The target was a DUF4325 domain-containing protein from Gammaproteobacteria; the sequence shown may be one domain of it. DUF marks a domain of unknown function.

Target sequence: MNSHKTIPVTTEFHPRPKGRYAKDAPGCEKSSGEVFRKQCLVPALREFDSVLVDLTGYNRYGRSFLDEAFGGLISREHFTKAELDKKLTVKHDDVESFISIINERIISAEENRLKE

The site combined loops (R16 to Y21, D24 to C28 and Y58 to G62) with helical residues, among them R63, S64, F65, R76, F98, E104 and R105. It was rich in positive charge, with a few acidic residues, glycines and aromatic rings nearby. The binder was a 73-residue minibinder, and its second and third helices faced this site.

Starting binder sequence: NFNFERPTPASQRAVMRYIQQLGRRLERLLRQGRLNRRREARRIYRIQEELERLGYPKEAIDRLDFILEMIDQ

Structure prediction before any mutation:
């Protein structure tokens, strides 16, 4: 019926994601929020009806990573919050505050989009 | 602990200076083996949250993330 993708971040993308942009520091070309968004999130959101992002397995995600990966879906890739509400789910089995941060950054990016 | 103003060019410069000074202090404590990493990380998370709420430039958040990485190693 509806297609679905699960992205286990620490095994499918990077075991210790860090940084906002690919050029922030050595290793960020593989670990950053910009890279995760472009290589994993956007292709999955375009191809599948629903996407679950599982952050479990790493407890030190930075706000820069989360903001660029998820807020960037709106600010950089021009998704709307309504689209993300339909398609995107994020979880972390151990740290609920990452979900709160992601939601807040998505809301902030949507507010800025509506002011355009 | 912090009562940041709404962002202006002057307050943005003051915040960047504060972050630089914080980084130097925490680096010194780390080298001395005197850093309470959990407490300082919580403080930095709260600073980041407040700066984002007020609309400070992403550069401030990113510099604080580098400090978090430094003290977490």
């Amino acid at each position: 019926m509806n297609s679905h993708k699960t992205i286990p971040v620490t095994t499918e993308f990077h075991p210790r994601p860090k940084g906002r942009y690919a050029k922030d520091a050595p290793g960020c070309e593989k670990s950053s929020g910009e890279v995760f968004r472009k290589q994993c999130l956007v292709p999955a959101l375009r191809e599948f009806d629903s996407v679950l992002v599982d952050l479990t397995g790493y407890n030190r995600y930075g706000r820069s990573f989360l903001d660029e990966a998820f807020g960037g879906l709106i600010s950089r890739e021009h998704f709307t919050k309504a689209e993300l509400d339909k398609k995107l789910t994020v979880k972390h089995d151990d740290v609920e505050s990452f979900i709160s941060i992601i939601n807040e950054r998505i809301i902030s990016a949507e507010e800025n989009r509506l002011k355009e | 602990n912090f009562n940041f103003e709404r962002p202006t060019p002057a307050s943005q410069r003051a915040v960047m200076r504060y972050i630089q000074q914080l980084g130097r202090r925490l680096e010194r404590l780390l080298r001395q083996g005197r850093l309470n990493r959990r407490r300082e990380a919580r403080r930095i998370y709260r600073i980041q949250e407040e700066l984002e709420r007020l609309g400070y430039p992403k550069e401030a958040i990113d510099r604080l993330d580098f400090i978090l990485e430094m003290i977490d190693q």

In the starting model, binder residues E52, D62, E69 and D72 formed salt bridges with target R or K residues, K58 paired with target D67, and D65 hydrogen-bonded around target R63 and S64. Binder Q48 and I61 lay against target R63. No assay was run: the structures, and every effect on binding, were predicted by a model. "The parent sequence" below means the best design so far, to which each mutant was compared.

Mutant 1: K to D at position 58

K to D at position 58, at the start of binder helix 3, appeared detrimental to predicted binding, by a plain margin, so the parent sequence stayed as it was. K58 had lain against target R20 despite their like charges, and had formed a salt bridge with target D67. D58 paired with R20 instead, but now sat near D67 and E68. Repulsion from these two acidic residues may have outweighed the new salt bridge.

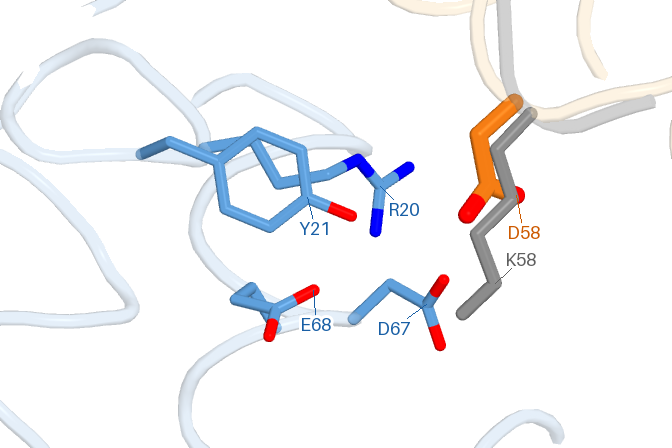
Close-up of K to D at position 58, with the old side chain in gray, the new one in orange and target residues R20, Y21, D67 and E68 in blue. These views use one predicted model apiece and draw its polar contacts as dashes; the text goes by what most predictions agree on, which may be fewer bonds.

Mutant 2: Q to Y at position 48 and D to Y at position 72

The variant with Q to Y at position 48 (helix 2) and D to Y at position 72 (near the end of helix 3) behaved in the model as a severely compromised binder, and was not carried forward. In the parent sequence, Q48 touched target R63 and D72 formed a salt bridge with target R60. The model found no reliable placement for the mutant. Loss of the negative charge facing R60 may have contributed, but the two mutations were not separated.

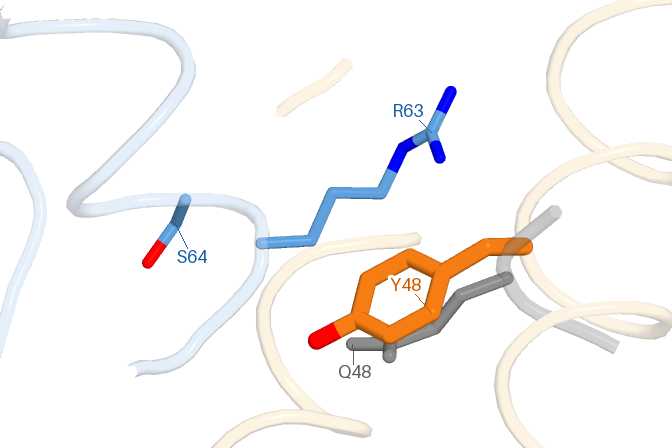
Close-up of Q to Y at position 48, with target residues R63 and S64.

Mutant 3: D to E at position 62 and D to I at position 65

Where D to E at position 62 and D to I at position 65 were made together, both in helix 3, the binder's predicted affinity slipped a long way; the parent sequence was kept. D62 had formed a salt bridge with target R20 and a hydrogen bond to S64. D65 had hydrogen-bonded to S64 and to the backbone of R63 and S64. No dependable pose emerged for the mutant. I cannot make side-chain hydrogen bonds, a likely cost at position 65, though the longer E may also have mattered.

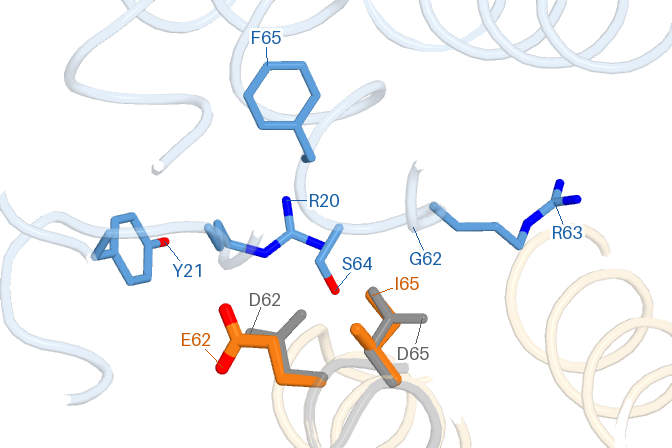
Close-up of D to I at position 65 and D to E at position 62, laid onto the earlier design's pose, with target residues R20, Y21, G62, R63, S64 and F65.

Mutant 4: Q to R at position 48 and K to P at position 58

The affinity of the variant with Q to R at position 48 and K to P at position 58 was estimated to be far lower than that of the parent sequence, which therefore stood. Q48 had rested on target R63, while K58 had contacted R20 and paired with D67. The modelled complex was too uncertain to assign new contacts. R48 would bring positive charge towards R63, and P58 could not replace the charge of K; either change could have done the harm.

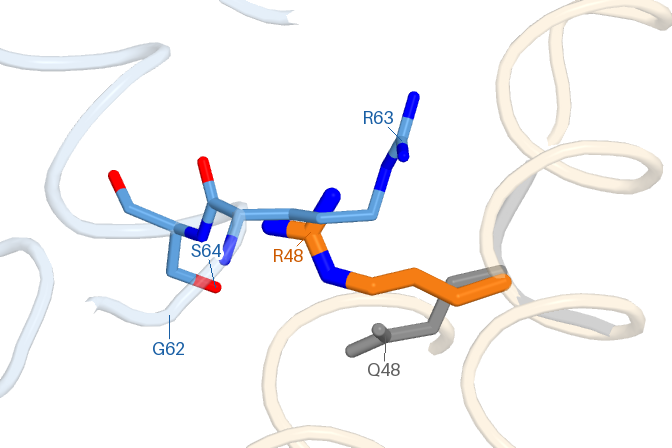
Close-up of Q to R at position 48, laid onto the earlier design's pose, with target residues G62, R63 and S64.

Mutant 5: E to W at position 52

Introducing E to W at position 52, in helix 2, was predicted to lower the binder's affinity for the target greatly, and the parent sequence was retained. E52 had formed salt bridges with target R63 and R105, although it also lay near the acidic D67 and E104. With W52 the model lost confidence in how the partners fit together. The bulk of W may have been hard to accommodate where E had been.

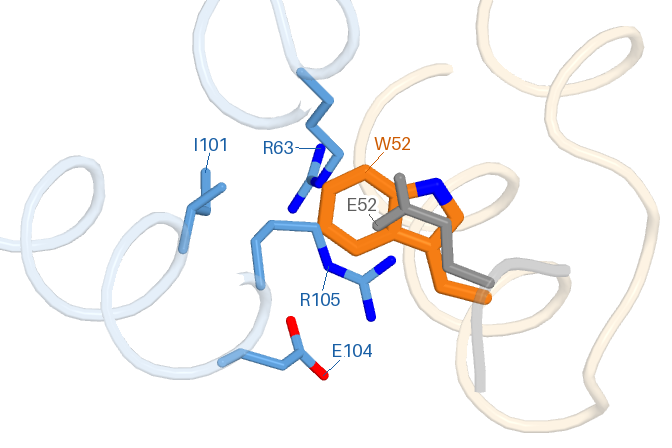
Close-up of E to W at position 52, with target residues R63, I101, E104 and R105.

Mutant 6: E to W at position 52 and D to H at position 65

E to W at position 52 combined with D to H at position 65 appeared strongly detrimental to predicted binding, leaving the parent sequence in place. The mutations replaced E52, with its salt bridges to target R63 and R105, and D65, with its hydrogen bonds around R63 and S64. Again no trustworthy arrangement was obtained. Since W52 alone had fared as badly in rank, the separate effect of H65 could not be read.

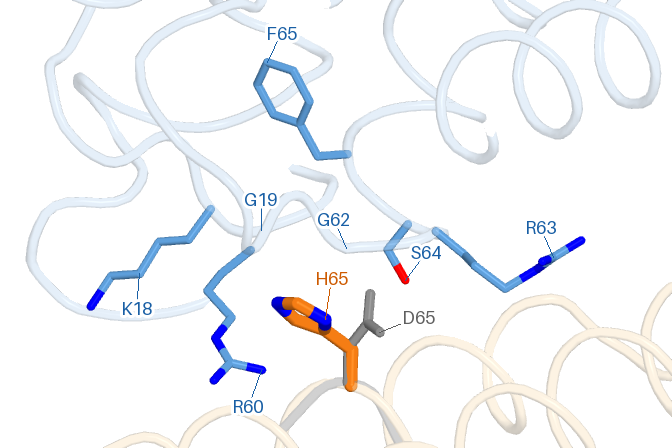
Close-up of D to H at position 65, laid onto the earlier design's pose, with target residues K18, G19, R60, G62, R63, S64 and F65.

Mutant 7: E to W at position 69

The variant with E to W at position 69, in helix 3, behaved as a plainly improved binder in the model and became the new parent sequence. E69 had held target K18 through a salt bridge. W69 instead covered K18, G19 and G62 and hydrogen-bonded to the backbone of R60. The pose shifted: binder F66 gained contact with G19 and C28, while the K58 salt bridge to D67 and the D62 hydrogen bond to S64 were lost. The broad aromatic surface of W probably suited this patch better than a single charge pair.

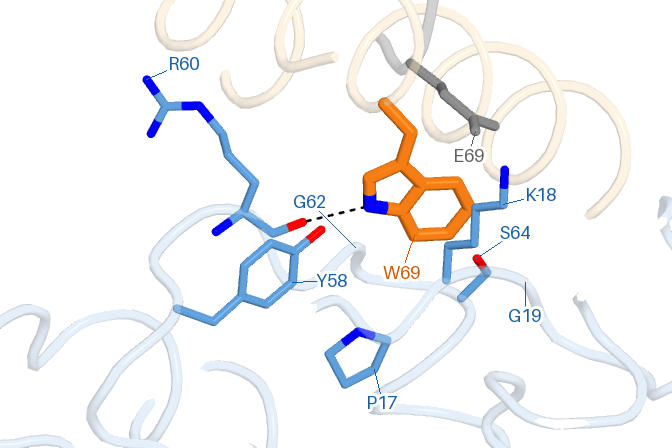
Close-up of E to W at position 69, with target residues P17, K18, G19, Y58, R60, G62 and S64.

Mutant 8: E to K at position 52

Where E to K at position 52 was made, the binder's predicted affinity slipped markedly, and the W69 design remained the parent sequence. E52 had still paired with target R63 and R105, with E104 close by. The mutant was modelled in a different pose, in which K52 had no lasting contact with the target. Reversing the charge opposite two R residues probably replaced attraction with repulsion.

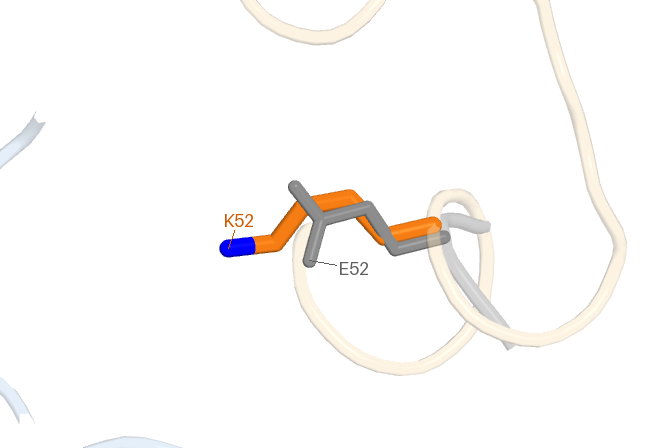
Close-up of E to K at position 52, with the old binder laid onto the new pose; no target residue is close enough to be drawn.

Mutant 9: D to A at position 72

The affinity of the variant with D to A at position 72 was estimated to be much lower than that of the parent sequence, which was kept. D72 had formed salt bridges with target R16 and R60, and its backbone had hydrogen-bonded to R16. A72 kept only a contact with R60. Binder W69 also lost its contacts with G19 and G62 and its hydrogen bond to the R60 backbone. Removing the negative charge beside two R residues is the likeliest cause.

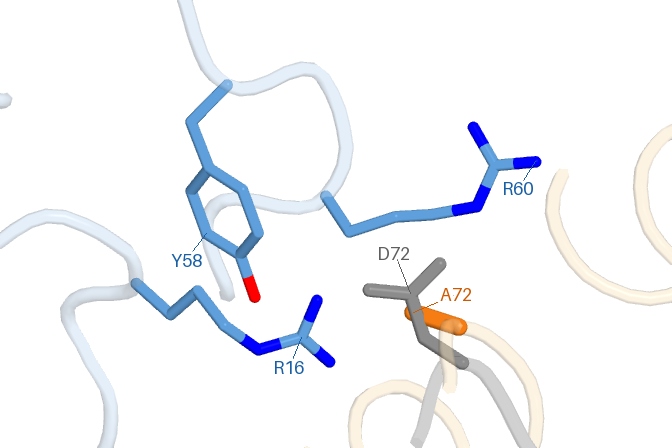
Close-up of D to A at position 72, with target residues R16, Y58 and R60.

Mutant 10: E to V at position 52

Introducing E to V at position 52 was predicted to raise the binder's affinity for the target plainly, and V52 entered the parent sequence. The salt bridges from E52 to target R63 and R105 disappeared, along with its closeness to E104; V52 only grazed these three residues. Elsewhere, binder Y45, D65 and D72 gained contacts with Y61, S64 and Y58, while F66 and W69 lost some. A small, uncharged side chain may have fitted here without the bulk of W or the positive charge of K.

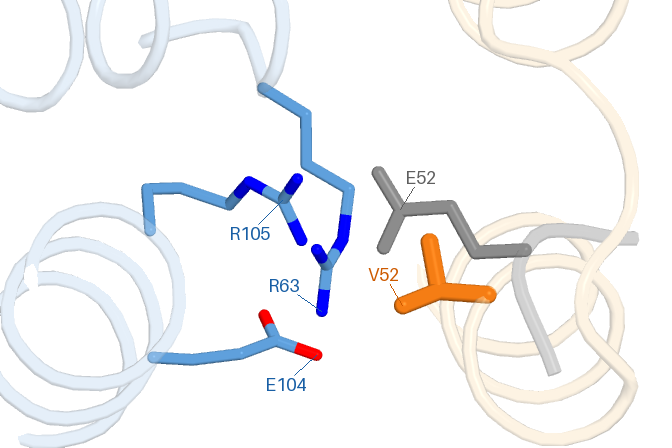
Close-up of E to V at position 52, with target residues R63, E104 and R105.

Mutant 11: K to D at position 58

K to D at position 58, now made alongside W69 and V52, appeared highly detrimental to predicted binding, and the parent sequence did not change. K58 had sat near target R20 and R76, all positively charged. D58 formed a salt bridge with R20, and binder D72 regained one with R60, yet A41, Y45 and D65 lost contacts with R60, Y61 and S64. The local charges would have favored D, so the contacts at position 58 do not explain the result.

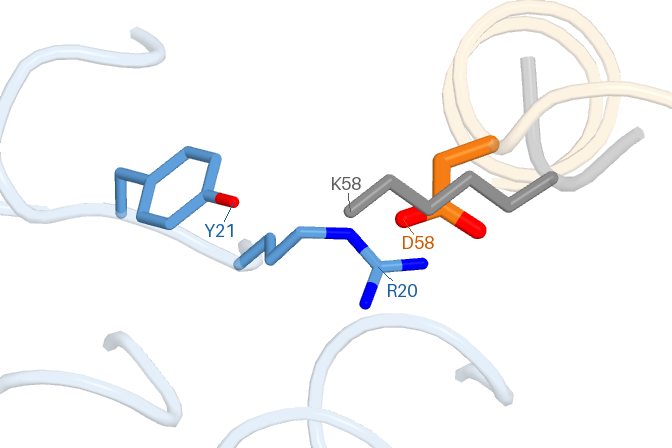
Close-up of K to D at position 58, with target residues R20 and Y21.

Mutant 12: A to F at position 41 and E to N at position 49

The variant with A to F at position 41 and E to N at position 49, both in helix 2, behaved in the model as a plainly compromised binder and was set aside. A41 had rested on target R60, as F41 still did. E49 had made only slight contact with R63, whereas N49 hydrogen-bonded to it. Binder D72 gained a salt bridge with R60, but Y45 lost its contact with Y61. These changes give no clear reason for the drop, nor do they show which mutation caused it.

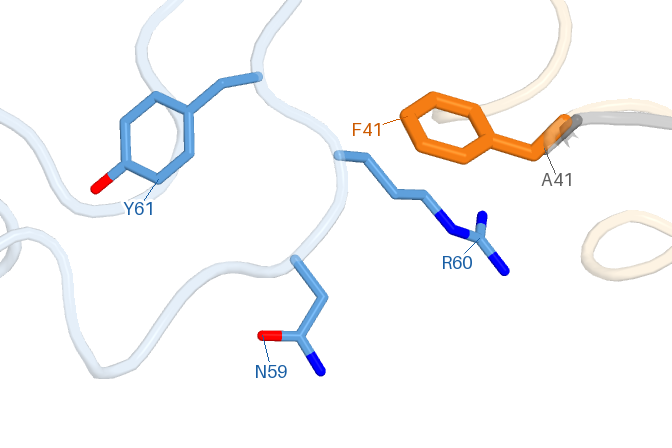
Close-up of A to F at position 41, with target residues N59, R60 and Y61.

Mutant 13: P to G at position 57 and R to K at position 63

Where P to G at position 57 (the loop before helix 3) and R to K at position 63 of the binder were made together, predicted affinity climbed plainly, and both mutations joined the parent sequence. Neither residue held the target before or after. Binder K58 gained contact with target R20, while Y45 and D65 lost contacts with Y61 and S64. The contacts do not account for the gain, and credit cannot be divided between the two.

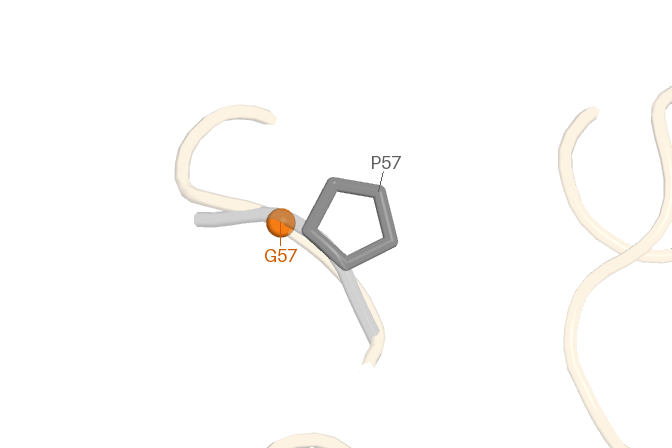
Close-up of P to G at position 57; no target residue is close enough to be drawn.

Mutant 14: L to D at position 68

The affinity of the variant with L to D at position 68, in helix 3, was estimated to be far lower than that of the parent sequence, which went forward unaltered. L68 had lain against target R60. D68 gained a salt bridge with R60 and a hydrogen bond from its own backbone to that residue, but binder A41 lost its contact with R60, and Y45 its contacts with Y61 and F98. Placing a charge where a nonpolar side chain had been may have cost more than the salt bridge returned.

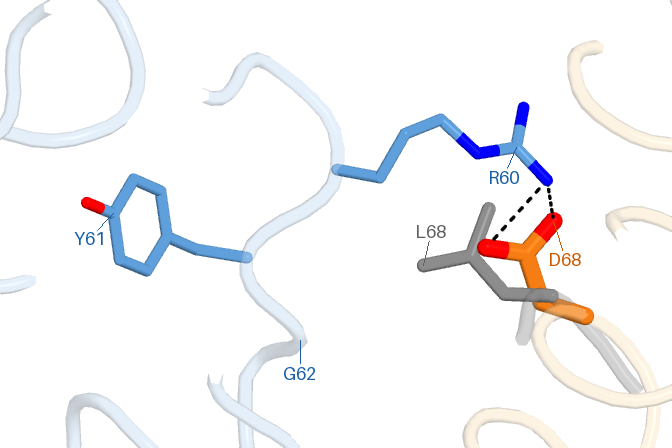
Close-up of L to D at position 68, with target residues R60, Y61 and G62.

Mutant 15: D to Q at position 62

Introducing D to Q at position 62 was predicted to lower the binder's affinity for the target sharply, so D62 was retained. D62 had formed a salt bridge with target R20. Q62 is similar in polarity but uncharged, and it held no target residue in the altered pose that was modelled. Loss of the charge pair with R20 is the simplest explanation.

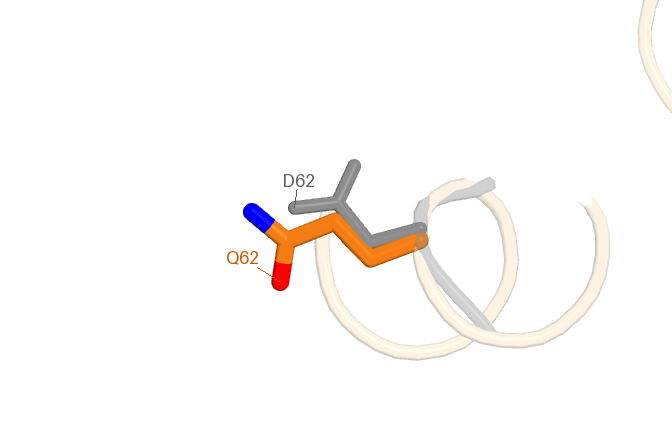
Close-up of D to Q at position 62, with the old binder laid onto the new pose; no target residue is close enough to be drawn.

Mutant 16: L to I at position 68

L to I at position 68 appeared detrimental to predicted binding, by a plain margin, and L68 stayed in the parent sequence. Both side chains contacted target R60, so the contacts do not explain the difference. L and I are equally nonpolar but differ in shape, which may have mattered.

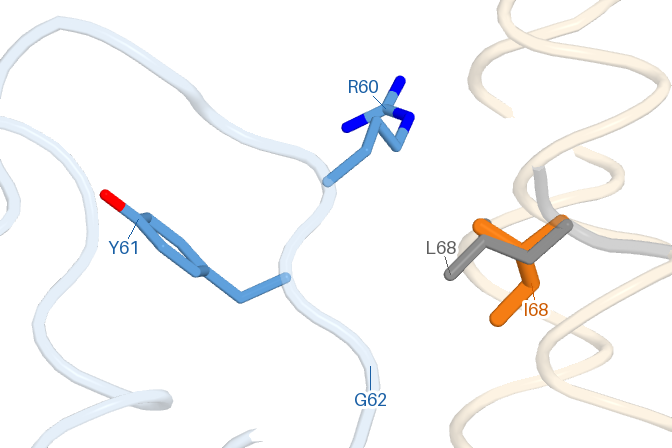
Close-up of L to I at position 68, with target residues R60, Y61 and G62.

Mutant 17: W to E at position 69

The variant with W to E at position 69 behaved in the model as a severely compromised binder, and W69 was kept. W69 had covered target K18, G19 and G62 and hydrogen-bonded to the backbone of R60. E69 touched only K18. Binder D62 gained a hydrogen bond to S64, but A41 and Y45 lost contacts with R60 and F98. The smaller, charged side chain probably could not replace the aromatic surface of W.

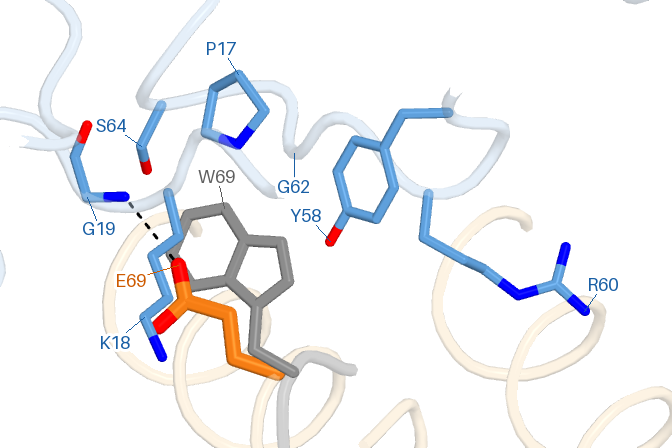
Close-up of W to E at position 69, with target residues P17, K18, G19, Y58, R60, G62 and S64.

The resulting design

The best design carried V52, G57, K63 and W69. It was predicted to bind far better than the starting binder, in a pose the model held with confidence.

Final binder sequence: NFNFERPTPASQRAVMRYIQQLGRRLERLLRQGRLNRRREARRIYRIQEELVRLGYGKEAIDKLDFILWMIDQ

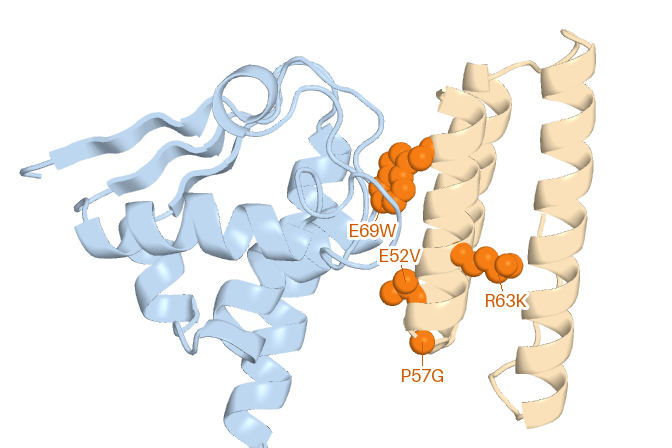
The whole final complex, with the target in pale blue, the binder in pale orange and the side chains that differ from the start as orange spheres.

What this target wants from a binder

The predictions favored a binder whose third helix carried most of the interface. Position 69 called for a large aromatic residue: W covered target K18, G19 and G62, and E was worse whichever way the exchange was made. Positions 62 and 72 favored D, facing target R20 and the R16 and R60 pair; neutral Q at 62 and A at 72 were both predicted to be costly. D65, with its hydrogen bonds around R63 and S64, also looked valuable, but it was changed only alongside other mutations.

Position 68 favored L over both I and D. Position 58 favored K over D in two different parent sequences, even though D paired with R20 each time. A new salt bridge was therefore no guarantee of better predicted binding. At position 52, small and uncharged V was preferred to E, while bulky W and positively charged K were best avoided.

Other lessons are less certain. G57 and K63 helped as a pair, for reasons the contacts do not show. Q48 was changed only in combinations that failed in the model, and F41 was tried only together with N49, so keeping Q48 and A41 is the cautious choice rather than a tested rule.